Target, a segment of human spectrin beta chain, non-erythrocytic 5 (SPTBN5): TPTMEGSLEFKQHLLPGGRQPSSSSWDSCRGNLQGSSLSLFLDERMAAEKVASIALLDLTGARCERLRGRHGRKHTFSLRLTSGAEILFAAPSEEQAESWWRALGSTAA

Starting nanobody, numbered sequentially rather than by an antibody scheme: DVQLVESGGGLVQPGGSLRLSCAASGRTFSSYAVGWFRQAPGKEREFIGAISWSGGSTYYAVSEKGRFTISRDNSKNTLYLQMNSLRPEDTAVYYCAAKSGLTFELPTEYDYWGQGTLVTVSS

Here is the predicted structure of the unmutated complex.
Amino acid sequence: TPTMEGSLEFKQHLLPGGRQPSSSSWDSCRGNLQGSSLSLFLDERMAAEKVASIALLDLTGARCERLRGRHGRKHTFSLRLTSGAEILFAAPSEEQAESWWRALGSTAA
Amino acid sequence: DVQLVESGGGLVQPGGSLRLSCAASGRTFSSYAVGWFRQAPGKEREFIGAISWSGGSTYYAVSEKGRFTISRDNSKNTLYLQMNSLRPEDTAVYYCAAKSGLTFELPTEYDYWGQGTLVTVSS
């Protein structure tokens, strides 16, 4: 049973090494937090079957911050990985963004 | 897994246009974001652009803004690159690729690659 799961939008803010991407845009996914890993799937069916994840993120040493409506979305938080990459996330509601932030923060420590 | 085969390359004059296709095999094509890269002789692979899993978002290298258009047709398992106003410096082998990571610009985030198709822009 995952610690947290749900619909998210995400956006690549910084590349590994902390470099700015040439282009960045918001995309949709289904997130699944289990252990120290955050898996992103195309949709709910793929997430439930754990098939063909679109990304697997190791949260060891990562930092998670609430952004409160930056970058064109309202319910946002960021995830900075030890690689220097930074991914922004948007949840469907403030309650869900807060829940994700708390779950990711406790996992990333 | 997905297999990718590029086509549509060839010789074109400066100022011309060319449409590249990338045919994919596999029932999971829609599970991948897909992109185009190019590599000129002696240079590193250069990101051109990518398109999201659903086709709802496109990502372009700043240097290619306005000249190139990426599209996908998931019902035909095909990715397209429309190139306009071609210049001699666009001469390269063009590759399509499918990714399973979040970063769209880095070749190391792409797990599957086509064999490439040569585009030559010359008078």

The site on the target combined hydrophobic strand residues (Phe10, Leu40, Ile54, Ala55, Leu57, Ile87) with polar Gln12, a run from Ser22 to Ser25, and acidic Asp27. It also included a loop carrying Pro16 and Arg19 and a helix carrying Met46 and Glu49. All structures and binding outcomes here were computed, not measured.

## Round 1

L102Y+F104Y put two tyrosines into CDR3 of the starting design, which had no reliable pose. Following these substitutions, the binder was predicted to bind as poorly as before. It remained unplaced, and the start stayed the baseline.

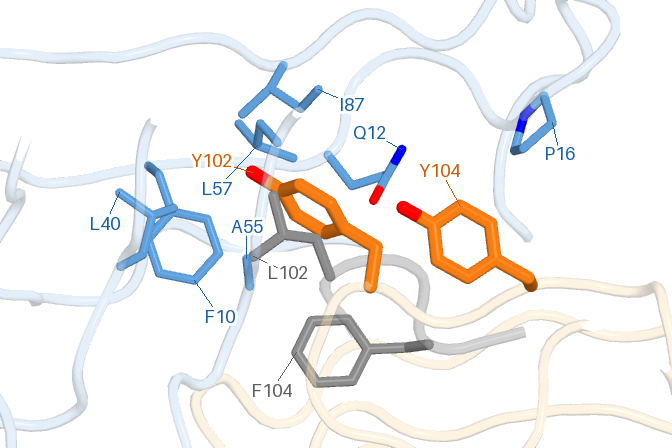
L102Y+F104Y, with old side chains gray, new ones orange, and target residues including Phe10, Gln12 and Pro16 blue. In every panel, a dashed line is a polar contact in that particular model; the text counts only contacts that most of the models share.

## Round 2

L102Y+F104W paired the same tyrosine with a larger ring at 104. In this model, the pair appeared to leave binding no better or worse. Again there were no dependable contacts to interpret.

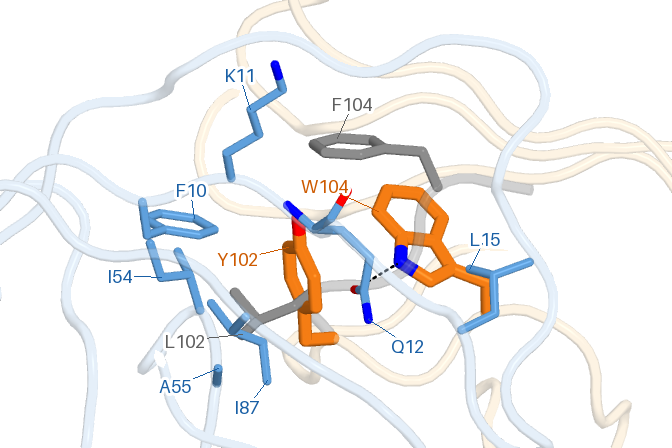
L102Y+F104W near target Phe10, Gln12 and Leu15.

## Round 3

S54R+S100V+L102F added a positive charge to CDR2 and hydrophobic bulk to CDR3 of the unplaced start. When assessed, this binder was predicted to outperform the baseline, and replaced it.

Binder Arg54 formed a salt bridge with target Asp27 and hydrogen bonds to Ser28 and the Leu42 backbone. Binder Phe102 lay against target Phe10, Gln12, Ala55, Leu57 and Ile87, while Val100 only grazed target Ser53 and Ile54. The charge pair and the ring on a largely nonpolar patch probably anchored the pose, though neither was tested alone.

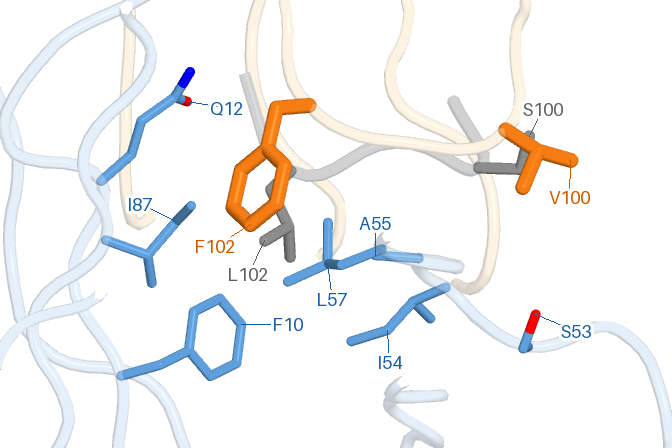
L102F+S100V near target Phe10, Ile54, Leu57 and Ile87.

## Round 4

S52M+R54Y+V100S replaced the binder's noncontacting Ser52, salt-bridging Arg54 and lightly engaged Val100. Predicted binding, given these substitutions, probably dropped. The pose became uncertain, perhaps because tyrosine could not match the charge of target Asp27.

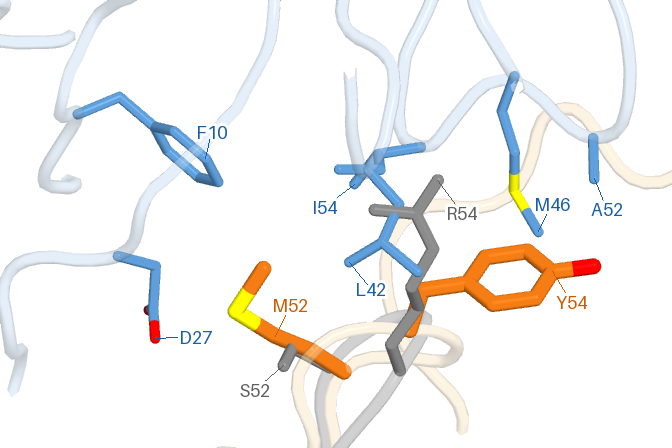
R54Y+S52M near target Asp27 and Leu42, with the old binder overlaid on the new pose.

## Round 5

S52M+R54S+V100L exchanged the same three residues, this time with serine at 54 and leucine at 100. The computed call: far worse. No clear pose survived, plausibly reflecting the missing salt bridge.

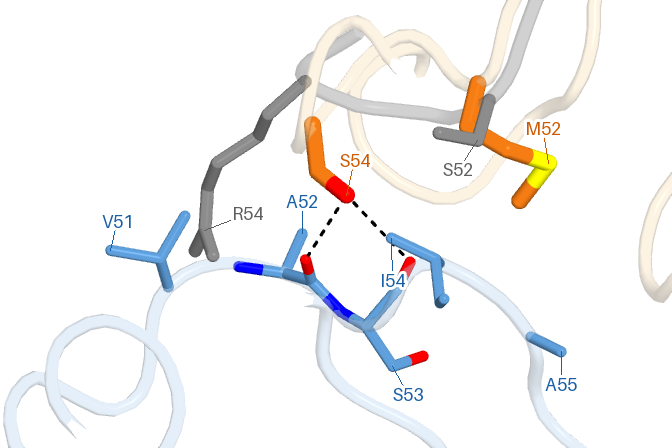
R54S+S52M near target Val51 to Ala55, with the old binder overlaid on the new pose.

## Round 6

S52M+R54S+V100S returned the binder's Asp27 partner and its marginal Val100 to serine, alongside methionine at 52. Following this, the binder was predicted to bind far more weakly. It could not be placed reliably, so Phe102 was evidently insufficient in this background.

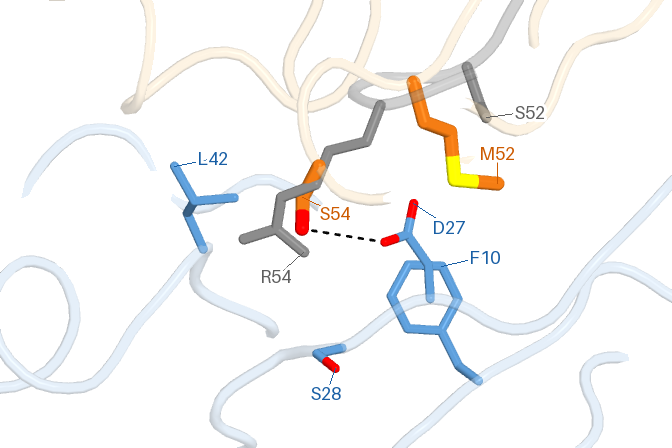
R54S+S52M near target Asp27, Ser28 and Leu42.

## Round 7

V34M+V100S changed binder Val34, which had no stable contact, and Val100, which brushed target Ser53 and Ile54. In this model, the pair appeared to leave the binder worse at binding. The pose became uncertain despite Arg54, which those sparse contacts did not explain.

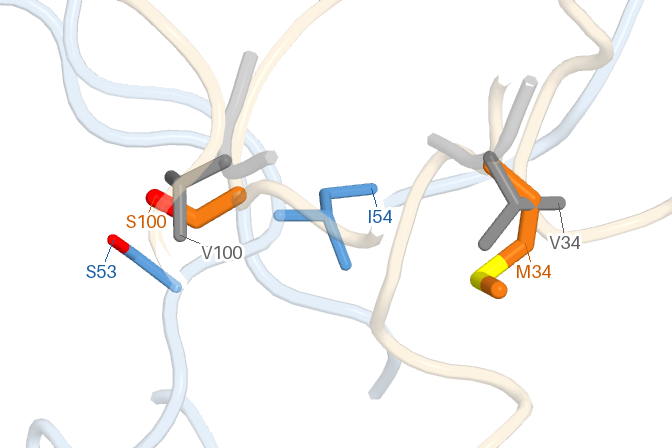
V100S+V34M with target Ser53 and Ile54.

## Round 8

S52L+R54S+V100S put leucine at noncontacting position 52, removed the arginine facing target Asp27 and made position 100 polar. On assessment, the binder was predicted to fall far below the baseline and had no settled pose. Every variant lacking Arg54 since round 3 had also enlarged Ser52, so the two effects could not be separated.

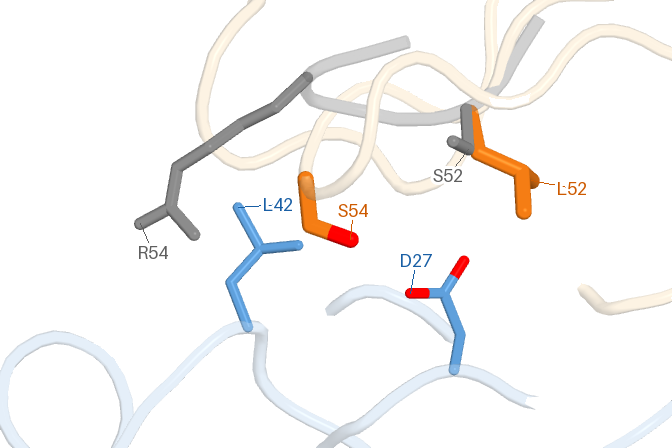
R54S+S52L near target Asp27 and Leu42, with the old binder overlaid on the new pose.

## Round 9

V100S+F104W altered the binder's marginal Val100 and its Phe104, which rested on target Pro16. Given this pair, predicted binding rose, and the design became the baseline.

Binder Ser100 packed against target Ile54, and Trp104 both contacted and hydrogen-bonded to target Gln12. Binder Phe102 also reached target Leu40, although hydrogen bonds from binder Gly56, Tyr59 and Thr103 were lost. Tryptophan's ring NH, a donor that phenylalanine lacks, may have suited the glutamine.

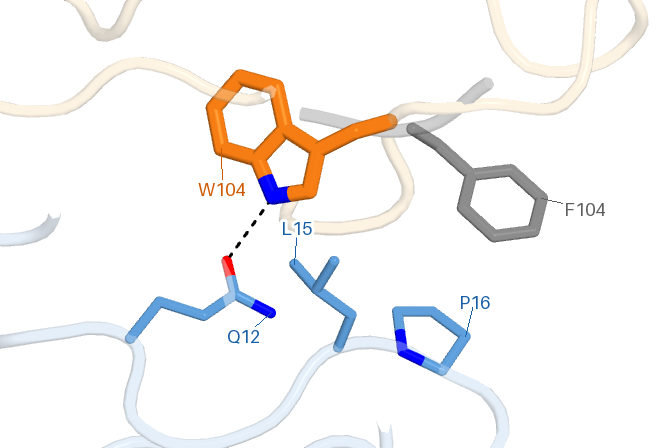
F104W near target Gln12, Leu15 and Pro16.

## Round 10

S31L+W53G+T58S changed three contacting binder residues. Ser31 skimmed the target around Met46 and Ala52, Trp53 lay on target Phe10 and Ile54, and Thr58 hydrogen-bonded to target Ser23. The computed call: far worse. No dependable pose remained; stripping away the tryptophan ring was a plausible but unisolated cause.

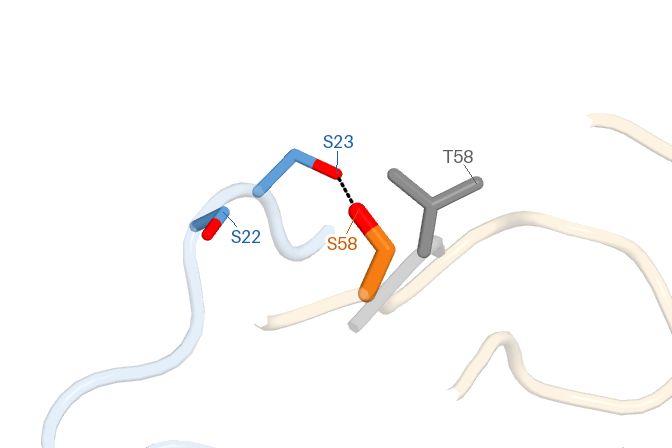
T58S beside target Ser22 and Ser23.

## Round 11

S31T+V34M enlarged lightly touching Ser31 and noncontacting Val34 in CDR1. Following these substitutions, the binder was predicted to bind more weakly. Its Thr31 packed against target Met46, Ala52 and Ile54, but hydrogen bonds from binder Trp104 to Gln12 and binder Ser57 to the Ser25 backbone disappeared. Closer packing here may have cost polar contacts elsewhere.

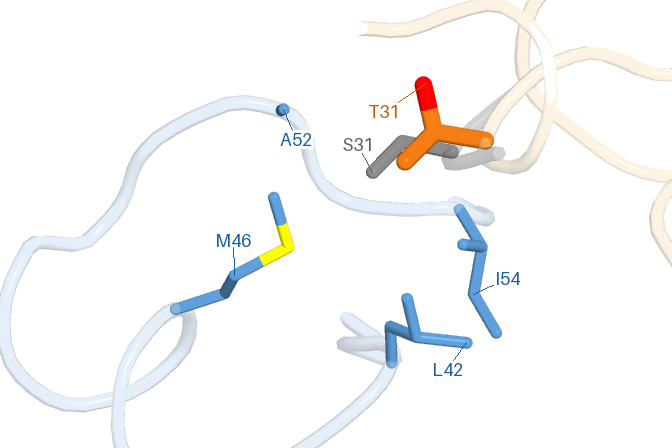
S31T near target Met46, Ala52 and Ile54.

## Round 12

A33G+V34M+A50G changed three binder residues without stable target contacts. In this model, the set appeared to leave the binder better at binding, and it became the baseline.

The new residues did not engage the target either, and binder Ser57 lost a hydrogen bond to target Ser24. The contacts did not explain the gain; the glycines may have given the loops room to settle.

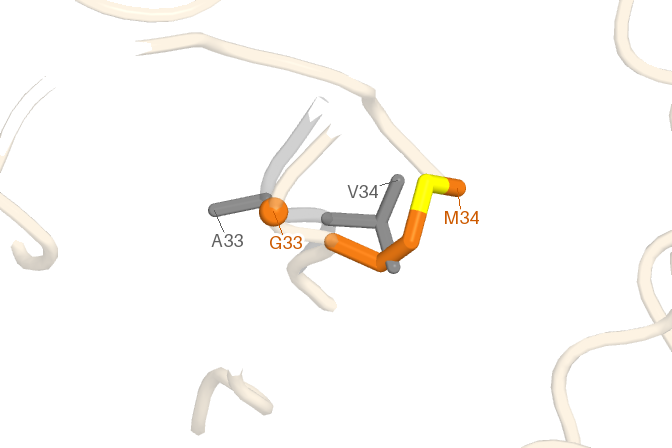
A33G+V34M, with no target residue close enough to draw.

## Round 13

G33A+S100V restored a methyl at noncontacting position 33 and replaced the binder serine against target Ile54. When assessed, the binder was predicted to underperform the baseline. Val100 still met Ile54, but binder Phe102 and Trp104 lost their hydrogen bonds to target Gln12, and Thr103 left target Pro16. Added bulk may have displaced CDR3.

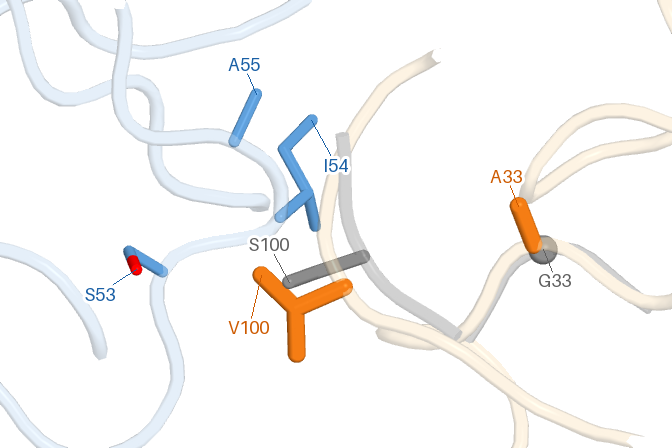
S100V+G33A with target Ser53, Ile54 and Ala55.

## Round 14

T28I replaced a CDR1 threonine that only brushed target Met46. Given this single substitution, predicted binding dropped sharply. The pose became unreliable, which so slight a contact did not explain; the threonine hydroxyl may have supported the loop's shape.

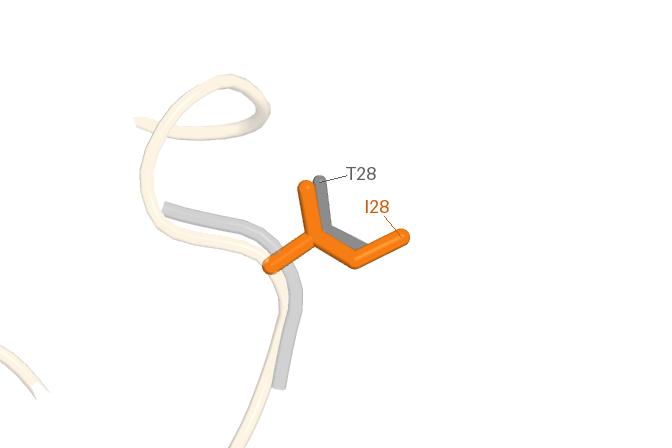
T28I, with the old binder overlaid on the new pose and no target residue close enough to draw.

## Round 15

M34V+S57T reverted noncontacting Met34 and added a methyl to binder Ser57, which lay against target Ser24 and hydrogen-bonded to the Ser25 backbone. The computed call: better, making this the baseline.

Thr57 touched the target only lightly. Elsewhere, binder Arg27 gained a salt bridge to target Glu49, Tyr32 met target Ala52, and Thr58 added a hydrogen bond to the target's Ser23 backbone. Binder Trp53 lost its packing on target Phe10 and Ile54. The benefit probably came from this broader repositioning.

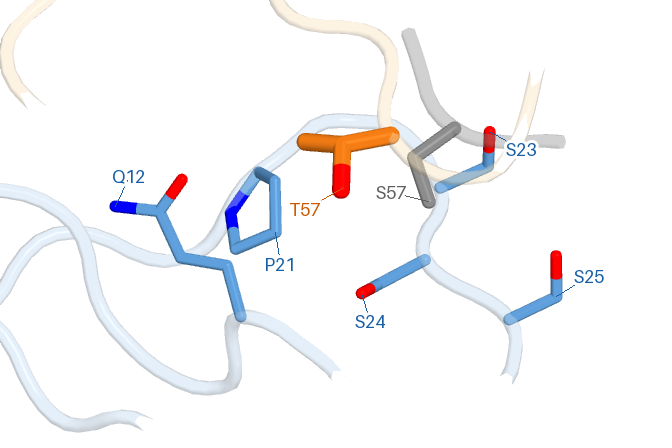
S57T near target Pro21, Ser23, Ser24 and Ser25.

## Round 16

S100T added a methyl to binder Ser100, which now just grazed target Ser53, Ile54 and Ala55. Following it, the binder was predicted to bind more weakly. Thr100 packed against Ile54 and binder Trp53 regained its packing, but the new Arg27, Tyr32 and Thr58 contacts vanished. A branched side chain here seemed to undo the repositioning.

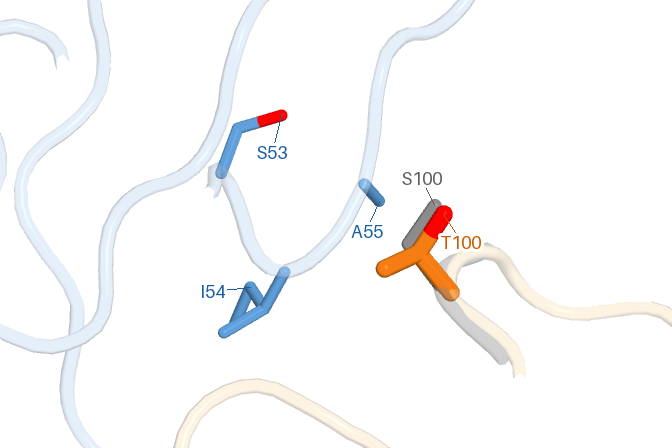
S100T beside target Ser53, Ile54 and Ala55.

## Round 17

E64V+T103S changed noncontacting framework Glu64 and binder Thr103, which rested on target Pro16. In this model, the pair appeared to leave the binder worse at binding. Ser103 scarcely reached Pro16, and binder Ser31 and Thr58 lost hydrogen bonds despite new packing elsewhere. Threonine's methyl probably suited the proline ring, although E64V may have contributed.

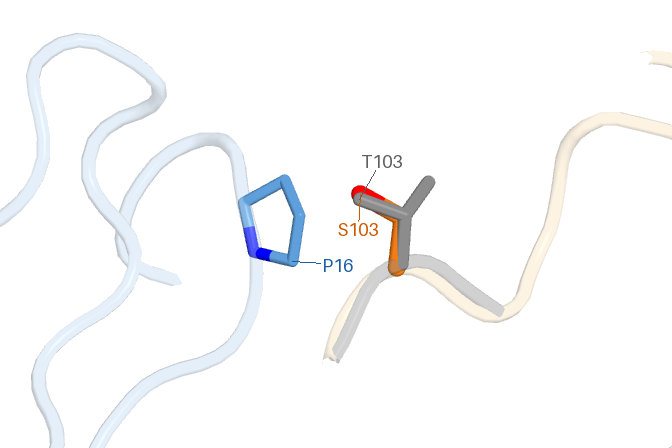
T103S beside target Pro16.

## Round 18

S100T+T108S changed the binder's lightly touching Ser100 and noncontacting Thr108. On computed assessment, the binder probably underperformed the baseline. Thr100 again packed against target Ile54 while binder Tyr32 and Thr58 lost contacts, suggesting the same trade as in round 16.

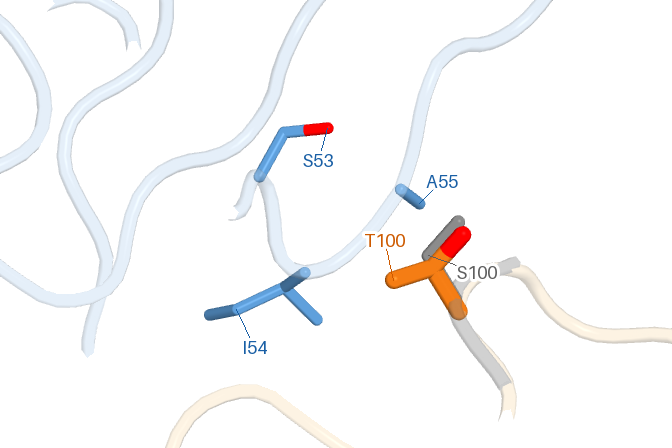
S100T near target Ser53, Ile54 and Ala55.

## The resulting design

The best design came from round 15 and carried A33G+A50G+S54R+S57T+L102F+F104W. It had a confident modelled interface and was predicted to bind far better than the start.

Final sequence: DVQLVESGGGLVQPGGSLRLSCAASGRTFSSYGVGWFRQAPGKEREFIGGISWRGGTTYYAVSEKGRFTISRDNSKNTLYLQMNSLRPEDTAVYYCAAKSGFTWELPTEYDYWGQGTLVTVSS

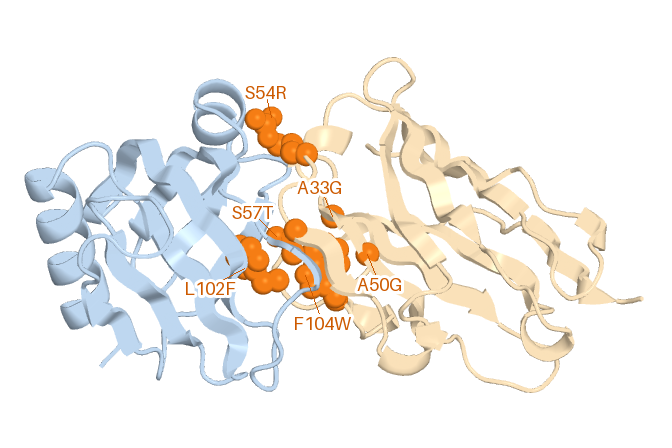
The final complex, with the target pale blue, the binder pale orange and side chains differing from the start as orange spheres.

The predictions favored a nonpolar aromatic ring at binder position 102 against the target's Phe10, Leu40, Leu57 and Ile87 patch, and arginine at 54 opposite target Asp27. Around these, they favored tryptophan at 104 for target Gln12 and threonine at 103 for target Pro16. Binder Gly56 and Thr58 paired backbones with the target's serine run, as Gly101 did with target Ile54. Binder Arg27 and Glu105 complemented the charges of target Glu49 and Arg19.

Small binder residues were preferred at 100 (serine) and, less certainly, at 33 and 50 (glycine). The clearest substitutions to avoid were T28I and S100T, each tested alone; combinations removing Arg54 or Trp53 also fared badly. Overall, the predictions favored preserving hydrogen bonds and charge pairs across the site over tighter packing at one spot.